# Changes to an antibody Fv against ComEA

The starting design is an antibody Fv that sits on a patch of helices and loops of competence protein ComEA from Halomonadaceae. All structures and binding effects here are computed, not measured.

Target: MSTYLLSPLLAVLLTLAQPATALEPEPIDVNTATIEQLVHLPGIGPAKAQAIIAEREANGPFLDAMDLTRTEGIGAATVSLLEQHLSF

Starting design: VH: EVQLVESGGGLVKPGGSLRLSCAASGFTFSSHWMHWVRQTPEKRLEWVATILRSGGRGYFPDSVKGRFTISRDNAKNSLYLQMNSLRAEDTAVYYCARLPEYPLSPYDEPEDVWGQGTTVTVSS VL: DIVMTQTPLSLSVTPGQPASISCKSSQRLLDSNGITVLNWYLQKPGQSPQLLIYYVSNRASGVPDRFSGSGSGTDFTLKISRVEAEDVGVYYCMQMYPLPFTFGGGTKVEIK

The predicted pose of the binder on its target:
Amino acid sequence: MSTYLLSPLLAVLLTLAQPATALEPEPIDVNTATIEQLVHLPGIGPAKAQAIIAEREANGPFLDAMDLTRTEGIGAATVSLLEQHLSF
Amino acid sequence: EVQLVESGGGLVKPGGSLRLSCAASGFTFSSHWMHWVRQTPEKRLEWVATILRSGGRGYFPDSVKGRFTISRDNAKNSLYLQMNSLRAEDTAVYYCARLPEYPLSPYDEPEDVWGQGTTVTVSS
Amino acid sequence: DIVMTQTPLSLSVTPGQPASISCKSSQRLLDSNGITVLNWYLQKPGQSPQLLIYYVSNRASGVPDRFSGSGSGTDFTLKISRVEAEDVGVYYCMQMYPLPFTFGGGTKVEIK
Repeated sequence: MSTYLLSPLLAVLLTLAQPATALEPEPIDVNTATIEQLVHLPGIGPAKAQAIIAEREANGPFLDAMDLTRTEGIGAATVSLLEQHLSF
Repeated sequence: EVQLVESGGGLVKPGGSLRLSCAASGFTFSSHWMHWVRQTPEKRLEWVATILRSGGRGYFPDSVKGRFTISRDNAKNSLYLQMNSLRAEDTAVYYCARLPEYPLSPYDEPEDVWGQGTTVTVSS
Repeated sequence: DIVMTQTPLSLSVTPGQPASISCKSSQRLLDSNGITVLNWYLQKPGQSPQLLIYYVSNRASGVPDRFSGSGSGTDFTLKISRVEAEDVGVYYCMQMYPLPFTFGGGTKVEIK
């Protein structure tokens, strides 16, 4: 892990990855994230970020990405967009 | 060439079990949600199961929840549907499908892919 | 569960004439990202379903421009500007907003 003259192939993979895919620096843990972190997620504005926090506080932590749909206004399309940006 | 091929259908008595398989080729299987959709003898289409890109528990309508499980093996490009406690109303053609996702795939692939279907008949 | 109601149940069309199929959802289908996942499928005789329109109005690859989709909220429409013999089959709408994902009951299109 400390020798980071990664093969040219690994460096190319990092540069070819889509910005919105699993190559973002770190997934956001939706069960501990702050509003500041949540609003940077695709499709999540301030109102939705507040709703996510309220939902997890009222009804317990989210089990997986599709469990976010407990939150008003979050449907399957938003989950598909978010899935690779999240951890639980 | 993008392709999905189902197998494992057949005739089974009520209360029996079947395991359906779906082999995928020609696209990056692990990058997609995968689904099972069935078509009843009355030609209605019913969503049966979804599994997310990395796998996990899967999602089901109430009509099959607790009786069916969905799984995937991304190393083998394979999708599975385990059907237990089968009932007459489970009789259908079962399709393996990749449905349109948001956002769409970055590759020049079809927006959806369906297999040919495999027939499950549950009859006494 | 969101009920998807298609009308008409069947449609008999003179070749070259337009056809219109309605799909109504029991709830609004707007996700917070501004996307409505409402798709249209055609199942030709003896074939698997095939995608015609995705996200309300986008034609799938290889679908002729005589097919168009429109709508918002709860009301969605598939139009065929000039029906051809190859358009025969059953048309379905499908929503993928909340679980469970649901299909319309189908509209059979025939040539008279």

Numbering runs sequentially along each chain, without an antibody scheme. Binder residues are marked heavy or light; other numbered residues are the target's.

Heavy Trp33 lies against Met66, Ala76, Val79 and Ser80, while heavy Arg53 and heavy Arg57 form salt bridges with Glu83 and Asp64, respectively. The light chain meets the stretch from Gly73 to Thr78, where a loop enters a helix.

## Light Ser32→Glu and light Ile35→Val

Light Ser32 hydrogen-bonds to Thr78 and the Gly73 backbone, and light Ile35 grazes Ala77. Modelled against the target, the mutant gains affinity and becomes the working design.

The glutamate lies along Gly73, Gly75 and Thr78, bonding to the Gly75 and Thr78 backbones and the Thr78 side chain. The valine makes no lasting contact. A carboxylate may suit the exposed amides at a helix start, though neither change is tested alone.

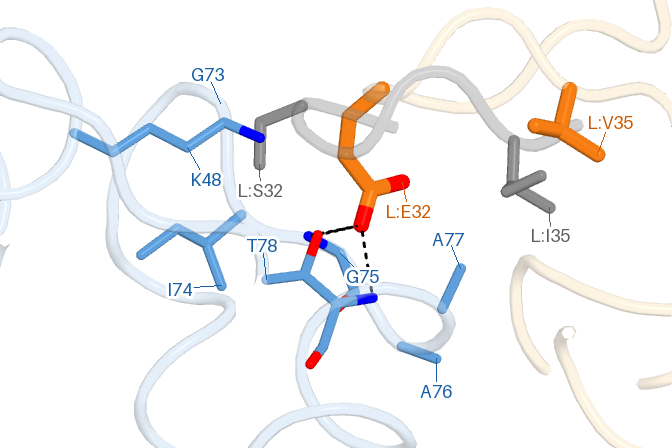
Light Ser32→Glu and light Ile35→Val near Gly73, Gly75 and Thr78, with old side chains gray, new ones orange and target residues blue. The close-ups each come from a single predicted structure, whose polar contacts are dashed; the description keeps to bonds found in a majority of the models.

## Light Tyr97→Leu

Light Tyr97 rests on Ala76 and Ala77. There is reason to expect that leucine makes binding weaker, so the tyrosine stays. Leucine only brushes Ala76, suggesting that the broad ring covers these small residues better.

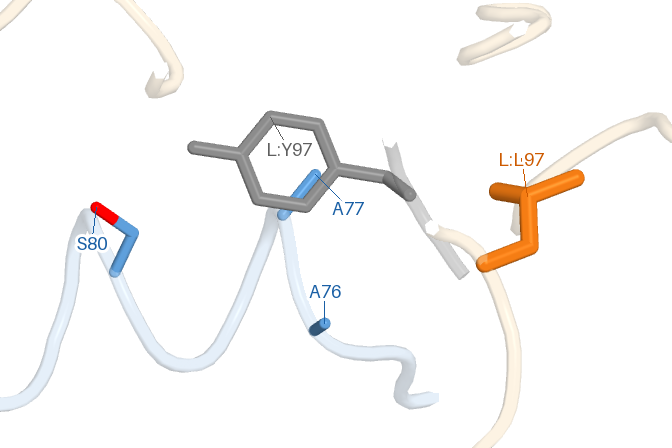
Light Tyr97→Leu beside Ala76 and Ala77.

## Heavy Leu52→Ser and light Asn33→Asp

Heavy Leu52 contacts Met66 and Glu83, and light Asn33 hydrogen-bonds to Lys48 and Thr78. By the model's reckoning, this mutant binds far more weakly than the working design, and it is dropped.

Its placement is too uncertain to read contacts from. Lost nonpolar bulk could contribute, as could another negative charge beside light Asp31 and light Glu32.

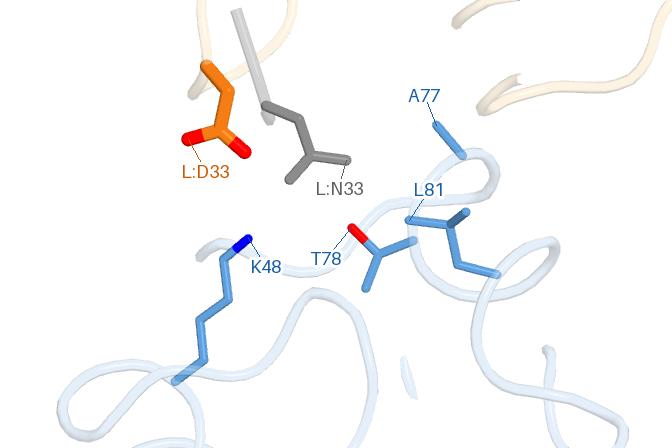
Light Asn33→Asp laid onto the earlier pose, near Lys48 and Thr78.

## Heavy Leu52→Val and heavy Tyr102→Ser

Heavy Leu52 meets Met66 and Glu83, while heavy Tyr102 covers Ala77 and Leu81. With both changes present, the Fv's hold is predicted to loosen greatly, and neither is kept.

No reliable binding arrangement emerges. Both side chains shrink, which may leave the target's nonpolar surface poorly covered.

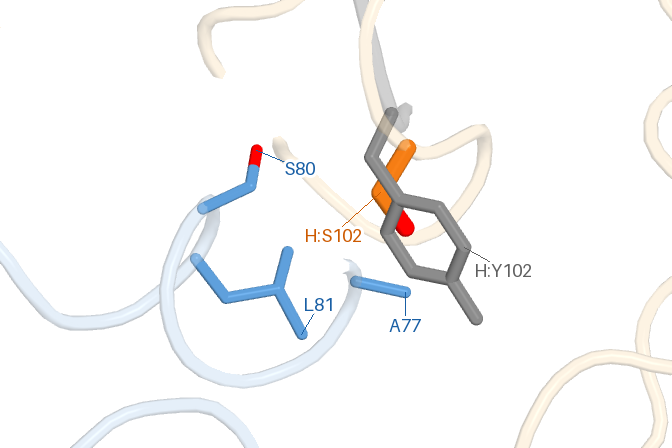
Heavy Tyr102→Ser with Ala77, Ser80 and Leu81.

## Light Pro98→Leu

Light Pro98 has no consistent contact with the target. After the change, the Fv shows a large predicted gain in affinity, and this mutant becomes the working design.

The leucine reaches Thr69 and the pose shifts. Heavy Trp33 settles on Ala76, heavy Tyr59 leans on Asp64 and heavy Arg53 regains a bond to Ser80, although contacts with Gln84 and Gly75 are lost. The benefit may come from the new packing, from freeing the backbone of proline's constraint, or both.

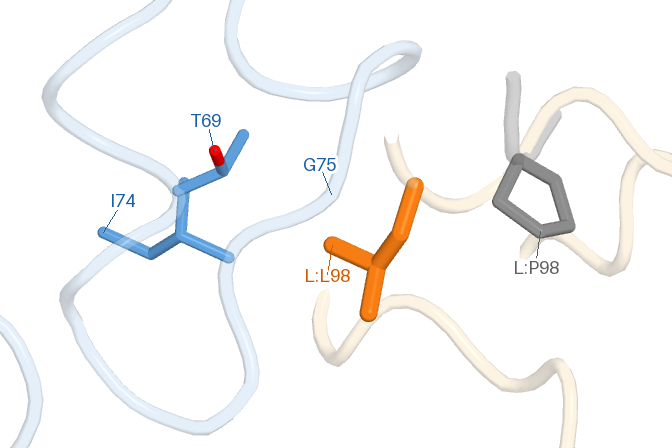
Light Pro98→Leu near Thr69, Ile74 and Gly75.

## Heavy Leu52→Ile and light Asp31→Ile

Heavy Leu52 now touches Glu83, and light Asp31 hydrogen-bonds to the Gly75 and Thr78 backbones and the Thr78 side chain. The computed effect is strongly unfavorable, and the working design stands.

Heavy Ile52 keeps its contact, but light Ile31 merely skims Gly73, and heavy-chain bonds to Asp64 and Ser80 disappear. Losing the aspartate's bonds at the helix start is a plausible cause, though the changes are not separated.

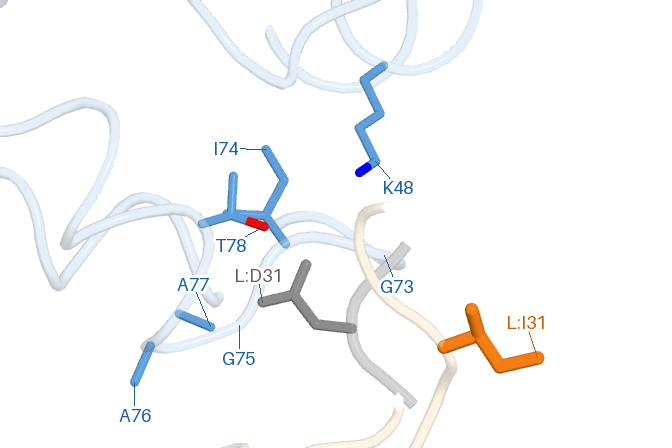
Light Asp31→Ile near Gly73, Gly75 and Thr78.

## Heavy Arg53→Ala and light Met96→Asp

Heavy Arg53 bonds to Ser80 and pairs with Glu83, whereas light Met96 hardly reaches Ala76. Modelled against the target, the mutant suffers a large loss in affinity and is set aside.

Alanine loses the arginine's bonds, and the aspartate remains marginal at Ala76. The missing salt bridge and a charge in a possibly buried position could both be costly.

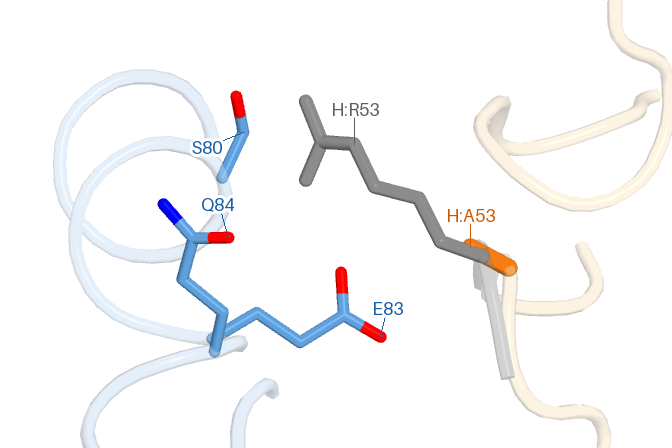
Heavy Arg53→Ala near Ser80, Glu83 and Gln84.

## Heavy Arg53→Glu and light Leu99→Trp

Heavy Arg53 holds Ser80 and Glu83, and light Leu99 sits against Met66. There is reason to expect much weaker binding from this pair, which is not carried forward.

The mutant cannot be placed with confidence. Glutamate may repel Glu83, and tryptophan may crowd Met66.

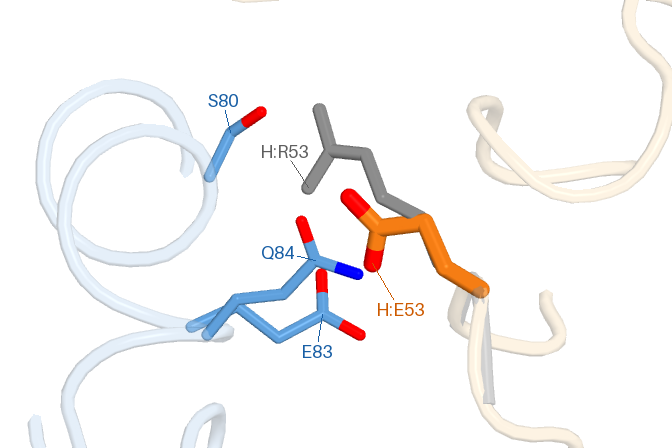
Heavy Arg53→Glu laid onto the earlier pose, near Ser80 and Glu83.

## Light Glu32→Ser and light Leu98→Glu

Light Glu32 touches Lys48 and Gly73, sharing a backbone bond with the latter, and light Leu98 meets Thr69. The model rates this mutant a weaker binder than the working design, which is retained.

The serine keeps the backbone bond and adds a bond to Thr78, but light Glu98 has no stable partner. Lost packing at Thr69 is the likelier explanation, given leucine's earlier effect alone.

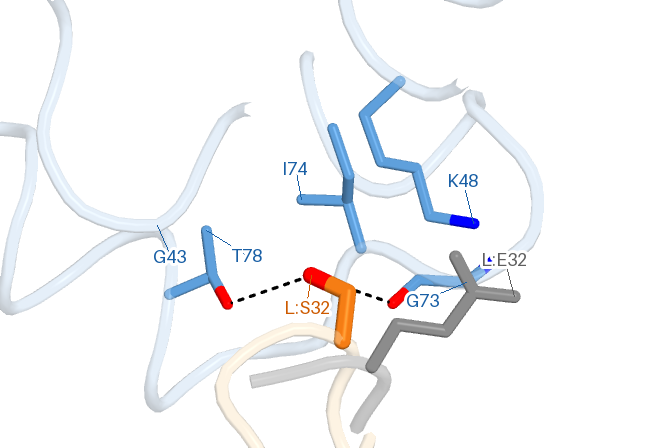
Light Glu32→Ser near Lys48, Gly73 and Thr78.

## Heavy Trp33→Asn and light Leu98→Tyr

Heavy Trp33 spans Met66, Ala76, Val79 and Ser80 and bonds to Glu83; light Leu98 rests on Thr69. With these changes, the hold is expected to loosen sharply, so both are discarded.

No dependable pose is found. Asparagine probably cannot replace the indole's broad surface, and tyrosine may fit poorly beside Thr69.

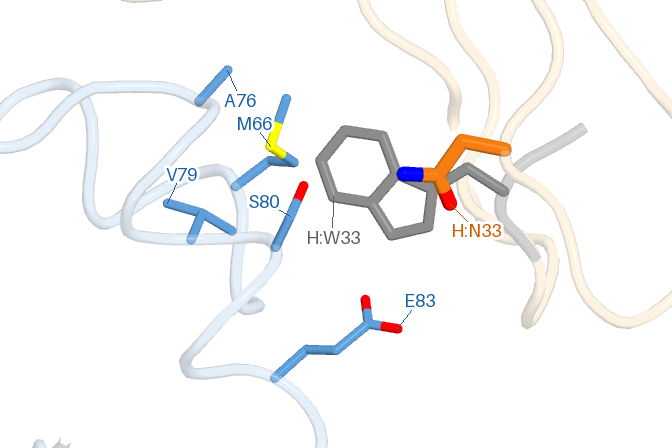
Heavy Trp33→Asn with Met66, Val79 and Glu83.

## Heavy Glu101→Gln and light Glu32→Ser

Heavy Glu101 only grazes Ser80, and light Glu32 lies against Lys48 and Gly73. After these changes, predicted affinity rises, and the mutant becomes the working design.

The glutamine hydrogen-bonds to Ser80, and the serine adds bonds to Thr78 and the Gly43 backbone. Light Asp31 gains bonds to the Ala76 and Ala77 backbones, while light Asn33 loses one to Thr78. An amide may suit Ser80, and the small serine may let its neighbor settle onto the helix start, but their shares are unresolved.

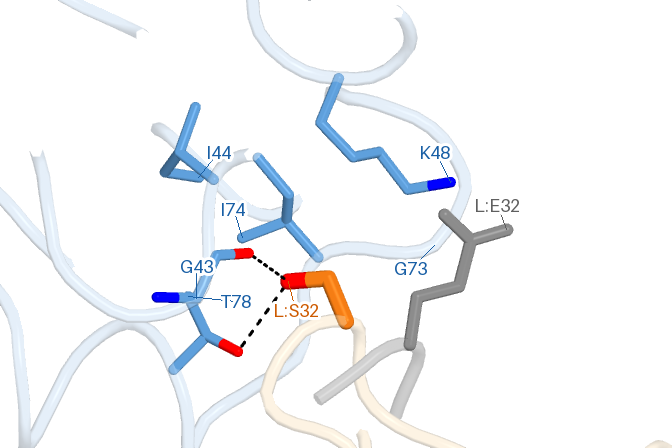
Light Glu32→Ser with Gly43, Lys48, Gly73 and Thr78.

## Heavy Arg53→Ile and light Tyr97→Met

Heavy Arg53 engages Ser80 and Glu83, while light Tyr97 covers Gly73 and Gly75 and shares a backbone bond with Ala76. The computed effect is unfavorable, and neither change is adopted.

Both positions keep only bonds made through their own backbones. Heavy Ser54 picks up bonds to Glu83, apparently too little to replace the salt bridge and ring packing.

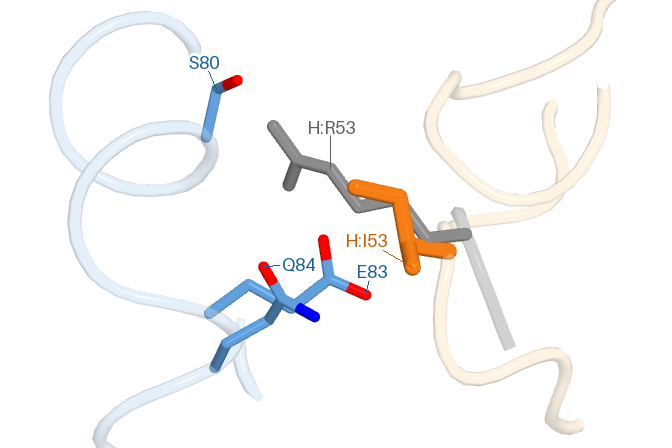
Heavy Arg53→Ile near Ser80 and Glu83.

## Heavy Gln101→Gly and heavy Ser105→Gly

Heavy Gln101 bonds to Ser80, and heavy Ser105 makes no persistent contact. Modelled against the target, the mutant loses affinity and is dropped.

The glutamine's bond disappears, as do light-chain bonds to the Ala76 and Gly43 backbones, and heavy Gly105 gains no partner. The glycines may also make the loop too flexible.

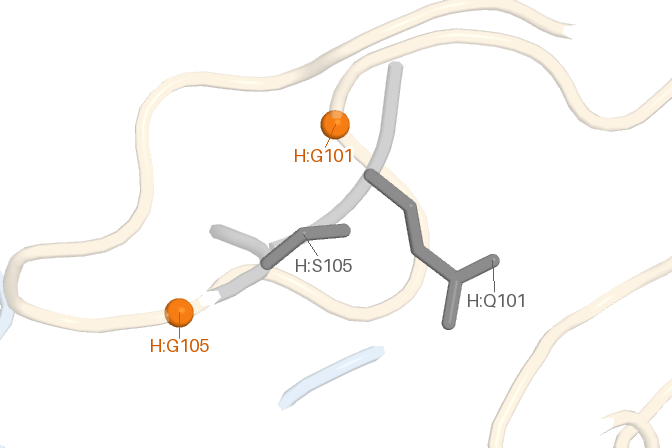
Heavy Gln101→Gly and heavy Ser105→Gly, with the old binder laid onto the new pose and no target residue close enough to draw.

## Heavy Trp33→Leu and heavy Arg53→His

Heavy Trp33 covers the patch around Met66 and Val79, and heavy Arg53 bonds to Ser80 and Glu83. There is reason to expect far weaker binding, and the working design is unchanged.

Leucine just brushes Glu83. Histidine touches and bonds to Glu83 but lacks the salt bridge and the Ser80 bonds. Both losses probably matter.

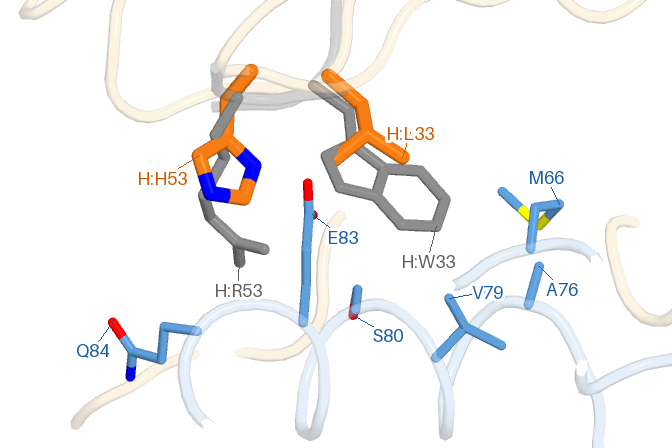
Heavy Trp33→Leu and heavy Arg53→His near Met66, Ser80 and Glu83.

## Heavy Tyr102→Asn and light Ser32→Phe

Heavy Tyr102 rests on Leu81 and bonds through its backbone to Ser80; light Ser32 bonds to Gly43, Gly73 and Thr78. By the model's reckoning, the mutant is a weaker binder, and it is not kept.

The asparagine makes only glancing contacts. Phenylalanine lies against Lys48, Glu72 and Gly73 but gives up the Gly43 and Thr78 bonds, and light Asp31 loses bonds too. The added packing seems not to repay these losses.

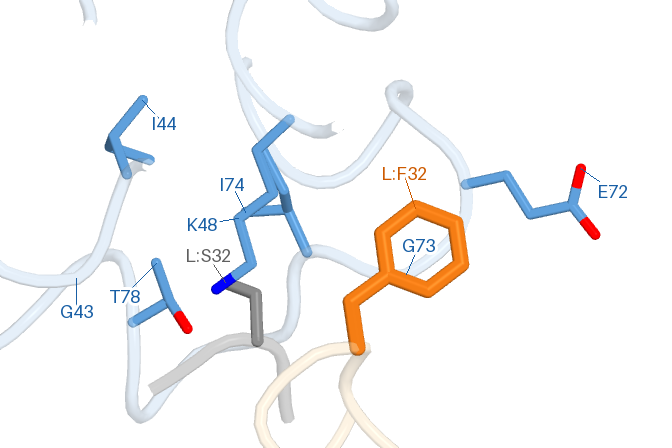
Light Ser32→Phe near Lys48, Glu72 and Gly73.

## Heavy Glu101→Gln, light Ile35→Val and light Pro98→Leu together

The best design carries these changes, with light Ser32 restored. It is predicted to bind far better than the start, with a confidently modelled interface.

Final design: VH: EVQLVESGGGLVKPGGSLRLSCAASGFTFSSHWMHWVRQTPEKRLEWVATILRSGGRGYFPDSVKGRFTISRDNAKNSLYLQMNSLRAEDTAVYYCARLPQYPLSPYDEPEDVWGQGTTVTVSS VL: DIVMTQTPLSLSVTPGQPASISCKSSQRLLDSNGVTVLNWYLQKPGQSPQLLIYYVSNRASGVPDRFSGSGSGTDFTLKISRVEAEDVGVYYCMQMYLLPFTFGGGTKVEIK

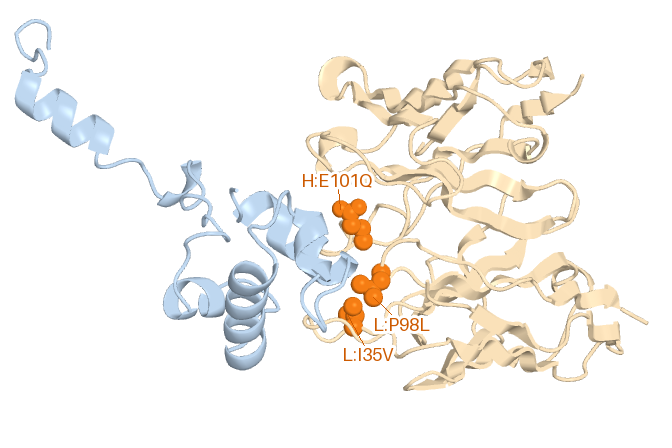
The whole final complex, with the target pale blue, the binder pale orange and side chains that differ from the start as orange spheres.

On the heavy chain, the predictions favor broad aromatics at Trp33 and Tyr102, covering the target's Met66, Val79 and Leu81. They also favor heavy Arg53 for Glu83 and Ser80, and a neutral amide at heavy 101. Heavy Arg57 and heavy Tyr59 engage Asp64 but are untested.

On the light chain, they favor a carboxylate at position 31 for the helix start, with a small polar neighbor at 32. The clearest evidence, from single changes, supports light Leu98 against Thr69 and the ring of light Tyr97; the other preferences rest on paired changes.

The predictions disfavor shrinking the aromatics, replacing heavy Arg53, putting hydrophobic side chains at light 31 or 32, introducing acids at light 33, 96 or 98, and placing glycines at heavy 101 and 105 together.